A single phenylalanine on our target, a bacterial cupin domain-containing protein, has side chains from two of the binder's helices gathered around it. The binder is an 81-residue miniprotein, and we change it one mutation at a time, always starting from the running best. Every structure and outcome here is computed, not measured.

Here is the target: MTDPDLAPLDADAVAARLGLVAHPEGGRYRECFRSALRVRGDDGRERSASTAIYYLLAPGQRSAWHRVRADEVWHHYAGGSLRLYRLGMGPAKLGWDCPQAVVPADVWQAAEPETSAVLVGCTVAPGFEFEDFELADPATLSAAFPAEAALIARLS

And here is the starting binder: SRAEMLRRRNAKIFAHMEPLIRRFARKEGIPEEVVEEAERRLLAWLERQAGAGEPVTSHDMLTAFERLLEQALREWRRRNQ

Structure prediction before any mutation:
């Protein structure tokens, strides 16, 4: 099911309206929710129960290859469709027809808009901390996933 | 103390965030001295937050660092015109 009323986003206007800033993986984001509830994981670490961000990718931008030591759900909000790549799991296309996708903890992921700017949300549980975030070294990742080397290089 | 606890937490977050920011800065062609200045200002800000008993999230730290990086870059560009 396609929503024909989804007009191309003005990425700079959306970023200004939502207060988005650059993210080290690429694109622009803002954390819009951090739970006051605390949870303790099996590793003994205490974290917020969950976090949520707005995340915006304009044409030519991408979410570079990274992984997070927590489950992450991508939620399509507005704009064009998004390709979400998950090494070992196959890609997902986020848009009106399929608005959510899960990236399980420790799965390498990358993303790019297909044709036009896209606004998504990303929720992470337990909540996001940089201790759990790893940006890929492209050479190391390509060595581990040689069949995907061209894709890894393009989205690094 | 609360301040000492916050200093330790901030140091841990900074240690994980800093390599990410340096990788971003290299990709964007930001001069090393600009990054070093922004880091110095961030560490001073983190000390003030901890001394005031004010917790800093990972998001707050990244946002502050990016603001300081932009400011230092504008200042560097003015000096180098």
């Amino acid at each position: 099911m396609t929503d024909p009323d989804l007009a191309p986003l003005d990425a700079d206007a959306v970023a200004a309206r939502l207060g988005l800033v650059a993210h080290p993986e690429g694109g622009r984001y803002r954390e819009c929710f951090r739970s006051a509830l605390r949870v303790r994981g099996d590793d003994g670490r205490e974290r917020s129960a969950s976090t949520a961000i707005y995340y915006l990718l304009a044409p030519g931008q991408r979410s570079a290859w990274h992984r997070v030591r927590a489950d992450e759900v991508w939620h399509h909000y507005a704009g064009g469709s998004l390709r979400l790549y998950r090494l070992g799991m196959g890609p997902a296309k986020l848009g009106w027809d399929c608005p959510q996708a899960v990236v399980p903890a420790d799965v390498w992921q990358a993303a790019e808009p297909e044709t036009s700017a896209v606004l998504v949300g990303c929720t992470v549980a337990p909540g996001f901390e940089f201790e759990d975030f790893e940006l890929a070294d492209p050479a190391t990742l390509s060595a581990a996933f040689p069949a995907e080397a061209a894709l890894i290089a393009r989205l690094s | 103390s609360r301040a000492e606890m916050l200093r330790r937490r901030n140091a841990k977050i900074f240690a994980h965030m800093e390599p990410l920011i340096r990788r971003f800065a290299r990709k964007e062609g930001i001069p090393e001295e600009v990054v070093e200045e922004a880091e110095r200002r961030l560490l001073a800000w983190l000390e003030r937050q901890a001394g005031a008993g004010e917790p800093v999230t990972s998001h707050d730290m990244l946002t502050a660092f990016e603001r300081l990086l932009e400011q230092a870059l504008r200042e560097w560009r003015r000096r180098n015109q």

That phenylalanine is Phe130, and we begin beside it, in the binder's first helix, with His16→Met. The predicted effect on binding is unfavorable. Histidine rests against target Phe130 and Glu131, but the methionine design cannot be placed reliably on the target, so we have no contacts to explain the loss.

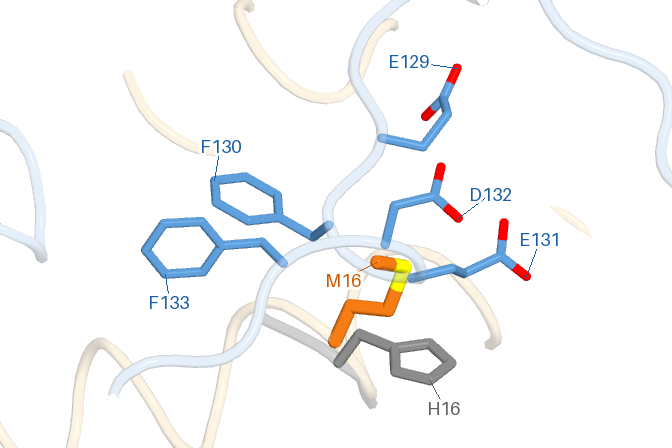
His16→Met, overlaid on the earlier design's pose, with the old side chain gray, the new one orange and target residues Glu129 through Phe133 blue. The close-ups each come from a single predicted structure, whose polar contacts are dashed; the text goes by what most predictions agree on, which may be fewer bonds.

Glu66→Ile, in the third helix, makes a far stronger predicted binder than the running best. Glutamate lies against target Ala22 and hydrogen-bonds to its backbone, whereas isoleucine only grazes it. Elsewhere, binder Phe24 gains target Pro24, and binder His59 stops packing against target Tyr29. Perhaps the benefit comes from removing a charge beside a nonpolar patch. We carry Ile66 forward.

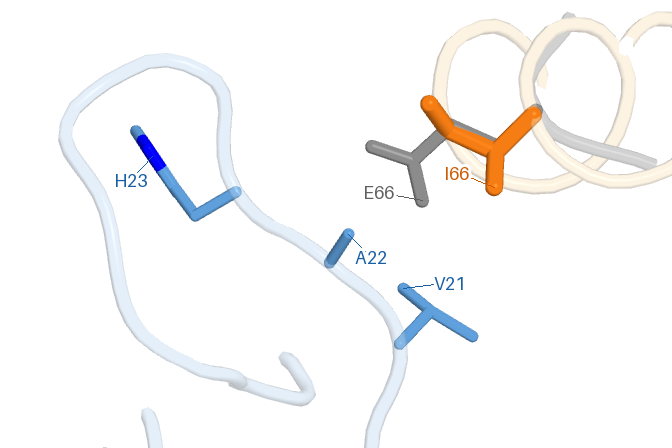
Glu66→Ile beside target Val21, Ala22 and His23.

With Lys27→Leu, in the first helix, modelled binding resembles that of the running best. Lysine sits near another positive charge, target Arg62, while leucine makes no lasting contact. Any repulsion seems to cost little, and lysine stays.

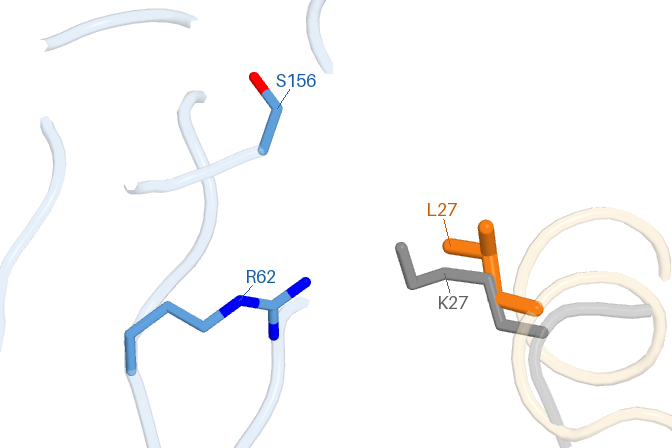
Lys27→Leu with target Arg62 and Ser156.

So what about His16→Val? It is predicted to bind about the same. Valine keeps target Phe130 but lets go of Glu131, which also loses its salt bridge to binder Lys12. New hydrogen bonds from binder Ser58 may compensate. We stay with histidine.

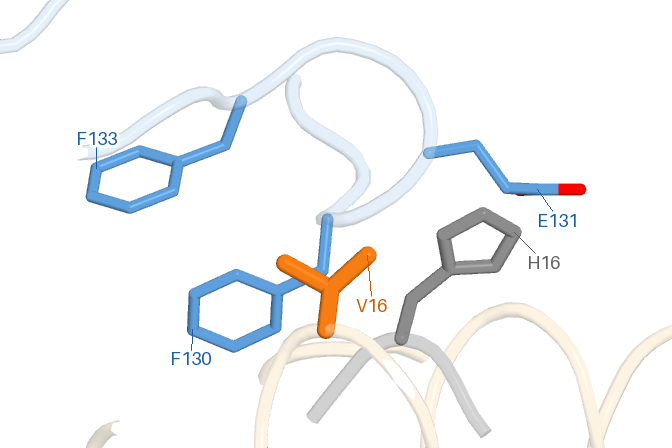
His16→Val with target Phe130, Glu131 and Phe133.

For Leu62→Phe, in the third helix, computed affinity declines. Leucine nestles against target Pro24, Tyr29 and Phe130, and phenylalanine keeps these and adds His23. But binder Lys12, Arg23 and Phe24 each lose an interaction, suggesting that this ring fits at the first helix's expense.

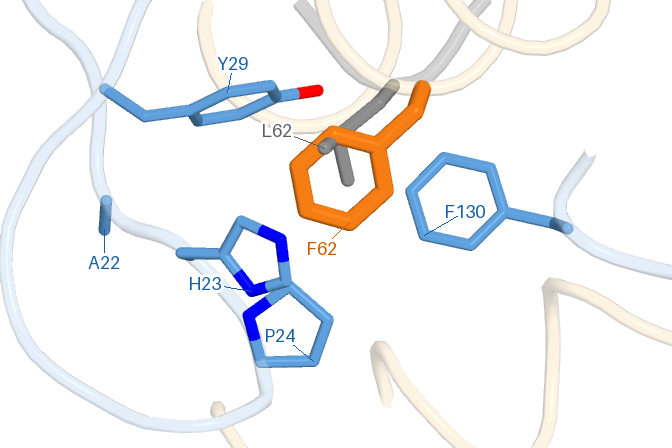
Leu62→Phe among target His23, Pro24, Tyr29 and Phe130.

Ser58→Met, in the third helix, has a strongly unfavorable predicted effect. Serine hydrogen-bonds to target Glu129 and touches Phe130. Methionine spreads across target Phe128, Glu129 and Phe130, but that hydrogen bond goes, as does binder Lys12's salt bridge. Extra bulk seems a poor substitute for a well-placed hydroxyl.

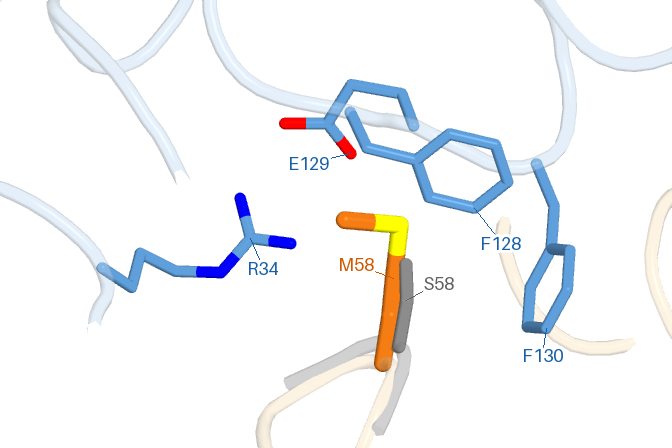
Ser58→Met with target Phe128, Glu129 and Phe130.

Set against the running best, Arg23→Ala is an equivalent binder in the prediction. This first-helix arginine leans on target Leu135 and hydrogen-bonds to the backbone of Ala136. Alanine holds neither, so those contacts look dispensable, though with no gain we retain arginine.

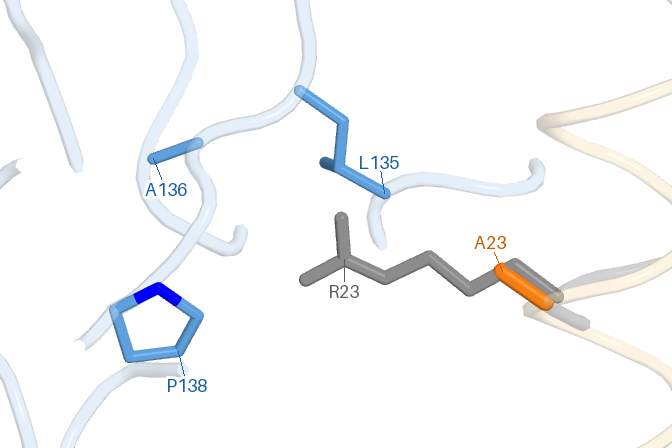
Arg23→Ala near target Leu135, Ala136 and Pro138.

Next door, Phe24→Trp gives computed binding much like that of the running best. Both rings cover target Ala22 and Pro24. The larger one finds no new partner, and we leave phenylalanine in place.

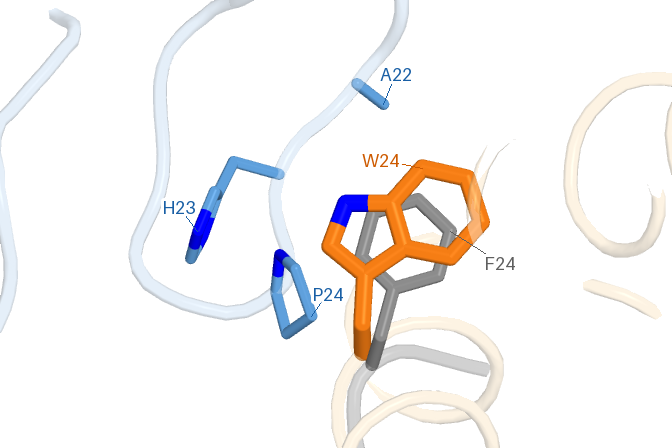
Phe24→Trp beside target Ala22, His23 and Pro24.

Here's the deal with Arg23→Gly: expected binding is about the same. Like alanine, glycine gives up target Leu135 and Ala136, while binder His59 regains its packing against target Tyr29. Even a residue that usually loosens helices seems tolerated, but we don't adopt it.

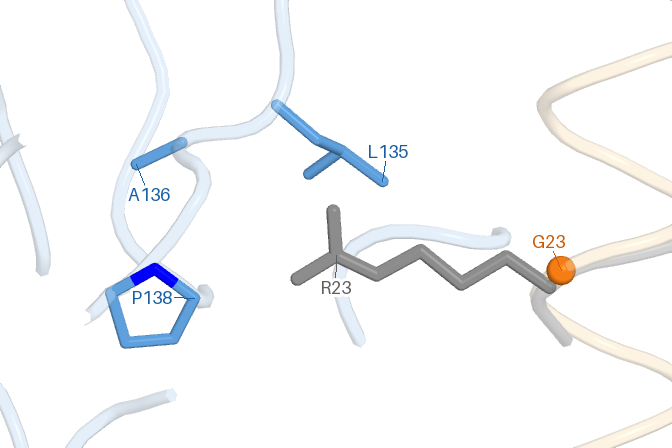
Arg23→Gly near target Leu135, Ala136 and Pro138.

With His59→Tyr, in the third helix, predicted affinity improves on the running best. Histidine hydrogen-bonds to target Tyr29 and touches Arg30 and Glu31. Tyrosine settles among target His23, Tyr29, Glu31, Ile53 and Phe128, hydrogen-bonding to His23 and, through its own backbone, to Tyr29. Binder Ser58 also gains contacts. The longer ring with its polar tip probably fills this pocket better, and we keep it.

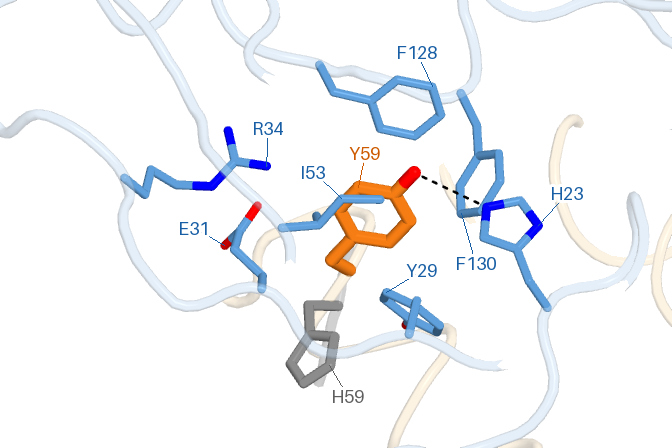
His59→Tyr among target His23, Tyr29, Glu31, Ile53 and Phe128.

Now Thr57→Trp, in the loop before that helix: the modelled effect is favorable. Threonine touches only target Arg34, while tryptophan reaches Arg38 too. Broad aromatic rings pair well with arginine's flat, charged end, which may explain the gain. Trp57 joins the running best.

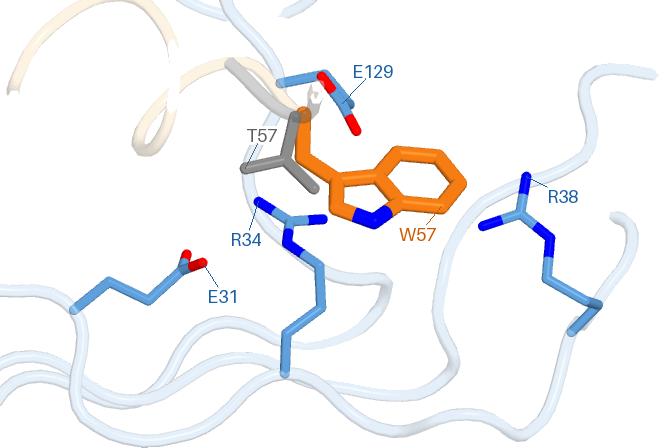
Thr57→Trp with target Glu31, Arg34, Arg38 and Glu129.

Leu62→Trp, compared with that design, is a stronger predicted binder. Tryptophan preserves leucine's contacts with target Pro24, Tyr29 and Phe130 and adds a hydrogen bond to the backbone of Ala22. Its ring NH, which phenylalanine lacks, may make the difference. Elsewhere in the binder, Arg23 gains a hydrogen bond, Thr63 loses one from its backbone, and Phe24 slips off target Pro24. We carry Trp62 forward.

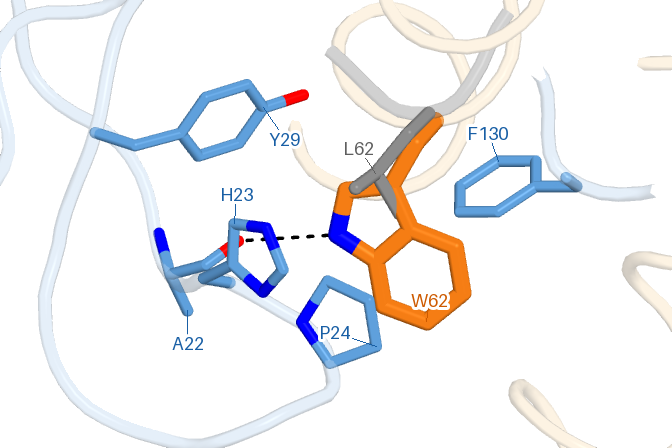
Leu62→Trp among target Ala22, Pro24, Tyr29 and Phe130.

Binding by the His16→Tyr design is computed to resemble that of the running best. Tyrosine lies against target Phe130 and Glu131 just as histidine does, apparently adding nothing, so histidine remains.

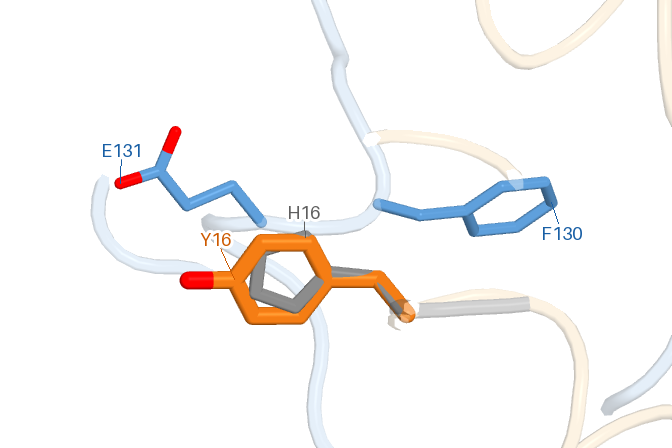
His16→Tyr beside target Phe130 and Glu131.

And Arg23→Val? It is expected to bind about as well. Valine only brushes target Leu135 and loses the hydrogen bond to Ala136, again suggesting that little depends on this arginine. The running best is unchanged.

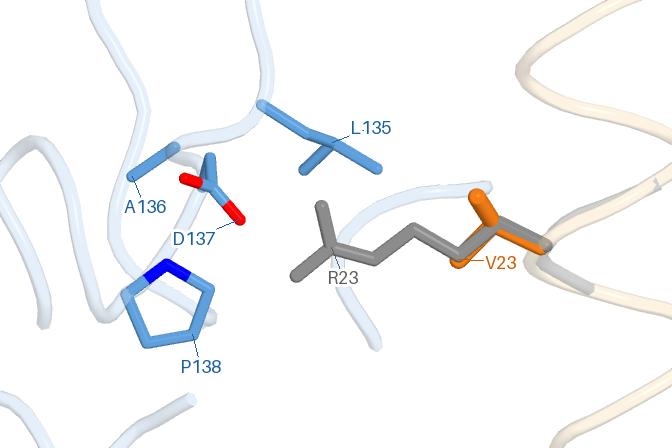
Arg23→Val near target Leu135 through Pro138.

For Thr63→Ile, in the third helix, predicted affinity falls sharply. Threonine touches target Val21 and hydrogen-bonds to Tyr29. Isoleucine touches both but has no hydroxyl to offer, and binder Tyr59 also loses its backbone hydrogen bond to target Tyr29. That target tyrosine appears to need polar partners.

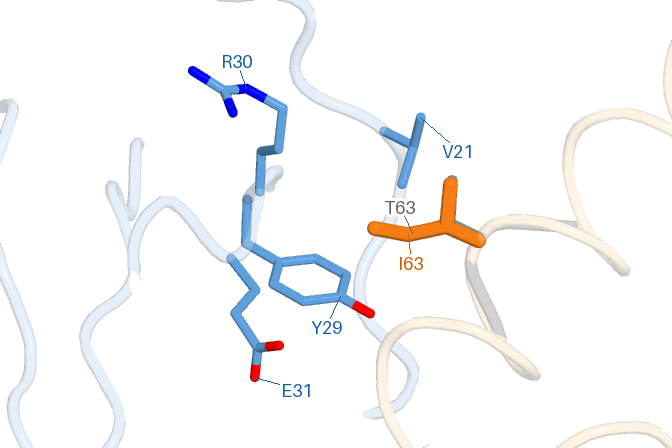
Thr63→Ile with target Val21, Tyr29, Arg30 and Glu31.

Ser58→Thr is unfavorable for modelled binding. By now, serine hydrogen-bonds to target Glu129 through both side chain and backbone, and also to the backbone of target Phe130. Threonine keeps only the Phe130 bond and no longer packs against that residue. A hydroxyl alone seems insufficient, perhaps because the added methyl disturbs the fit.

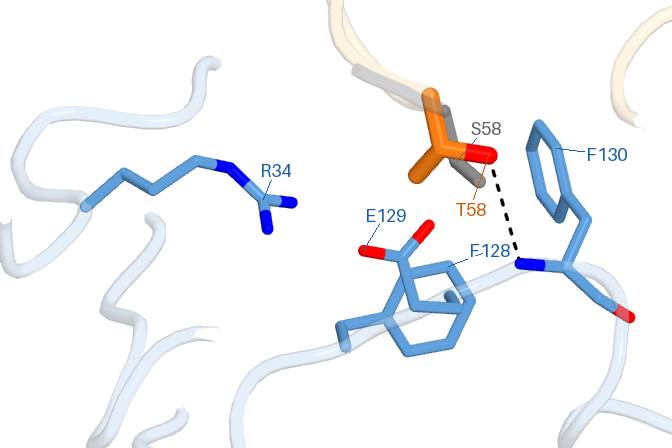
Ser58→Thr with target Phe128, Glu129 and Phe130.

The Lys27→Thr design is predicted to be the running best's equal. Like leucine, threonine removes the like charge near target Arg62 without finding a stable contact of its own, and we pass it over.

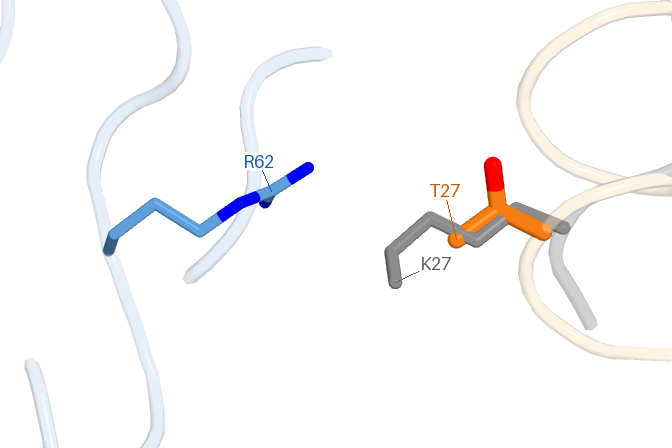
Lys27→Thr near target Arg62.

With Trp62→Phe, computed binding trails far behind the running best. Phenylalanine still meets target Pro24 and Phe130, but loses the packing against Tyr29 and the hydrogen bond to Ala22. This supports the idea that tryptophan's reach and its NH matter more than simply being aromatic.

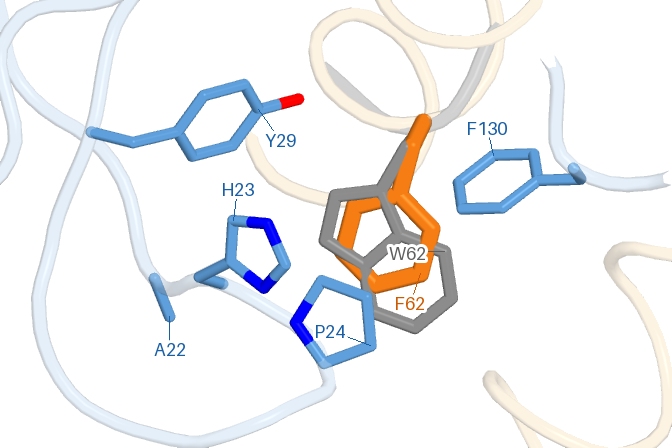
Trp62→Phe among target Ala22, Pro24, Tyr29 and Phe130.

The best design overall therefore combines Glu66→Ile, His59→Tyr, Thr57→Trp and Leu62→Trp. It is predicted to bind far better than the start, with a confidently modelled interface.

Here is its sequence: SRAEMLRRRNAKIFAHMEPLIRRFARKEGIPEEVVEEAERRLLAWLERQAGAGEPVWSYDMWTAFIRLLEQALREWRRRNQ

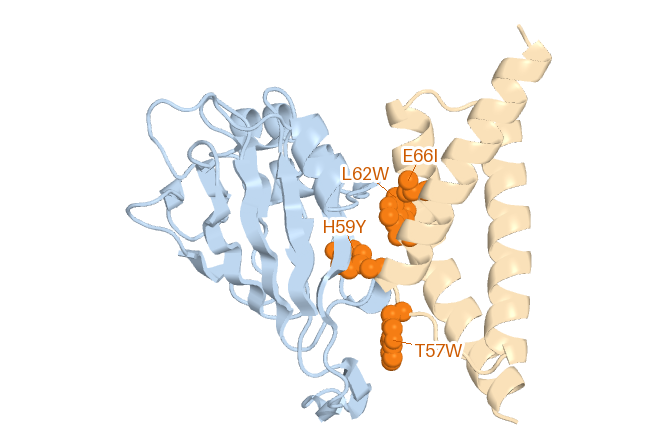
The whole final complex, with the target pale blue, the binder pale orange and the side chains that differ from the start as orange spheres.

So what does this target want? The predictions favor an interface built on the binder's third helix and the loop before it. They favor large aromatics there: Trp57 against target Arg34 and Arg38, Tyr59 reaching target His23, and Trp62 bonding to the backbone of target Ala22. Among these belong small hydroxyl side chains, Ser58 for target Glu129 and Thr63 for target Tyr29, followed by a nonpolar Ile66, which ends up against target Val21.

In the first helix, binder His16, Met17 and Leu20 cover target Phe130, though the latter two go untested. Binder positions 23, 24 and 27 tolerate everything tried. What the predictions advise against in the binder is methionine at 16, methionine or threonine at 58, phenylalanine at 62, isoleucine at 63 and glutamate at 66. Above all, they favor adding bulk where it reaches new partners, while preserving the hydrogen bonds of those small polar residues.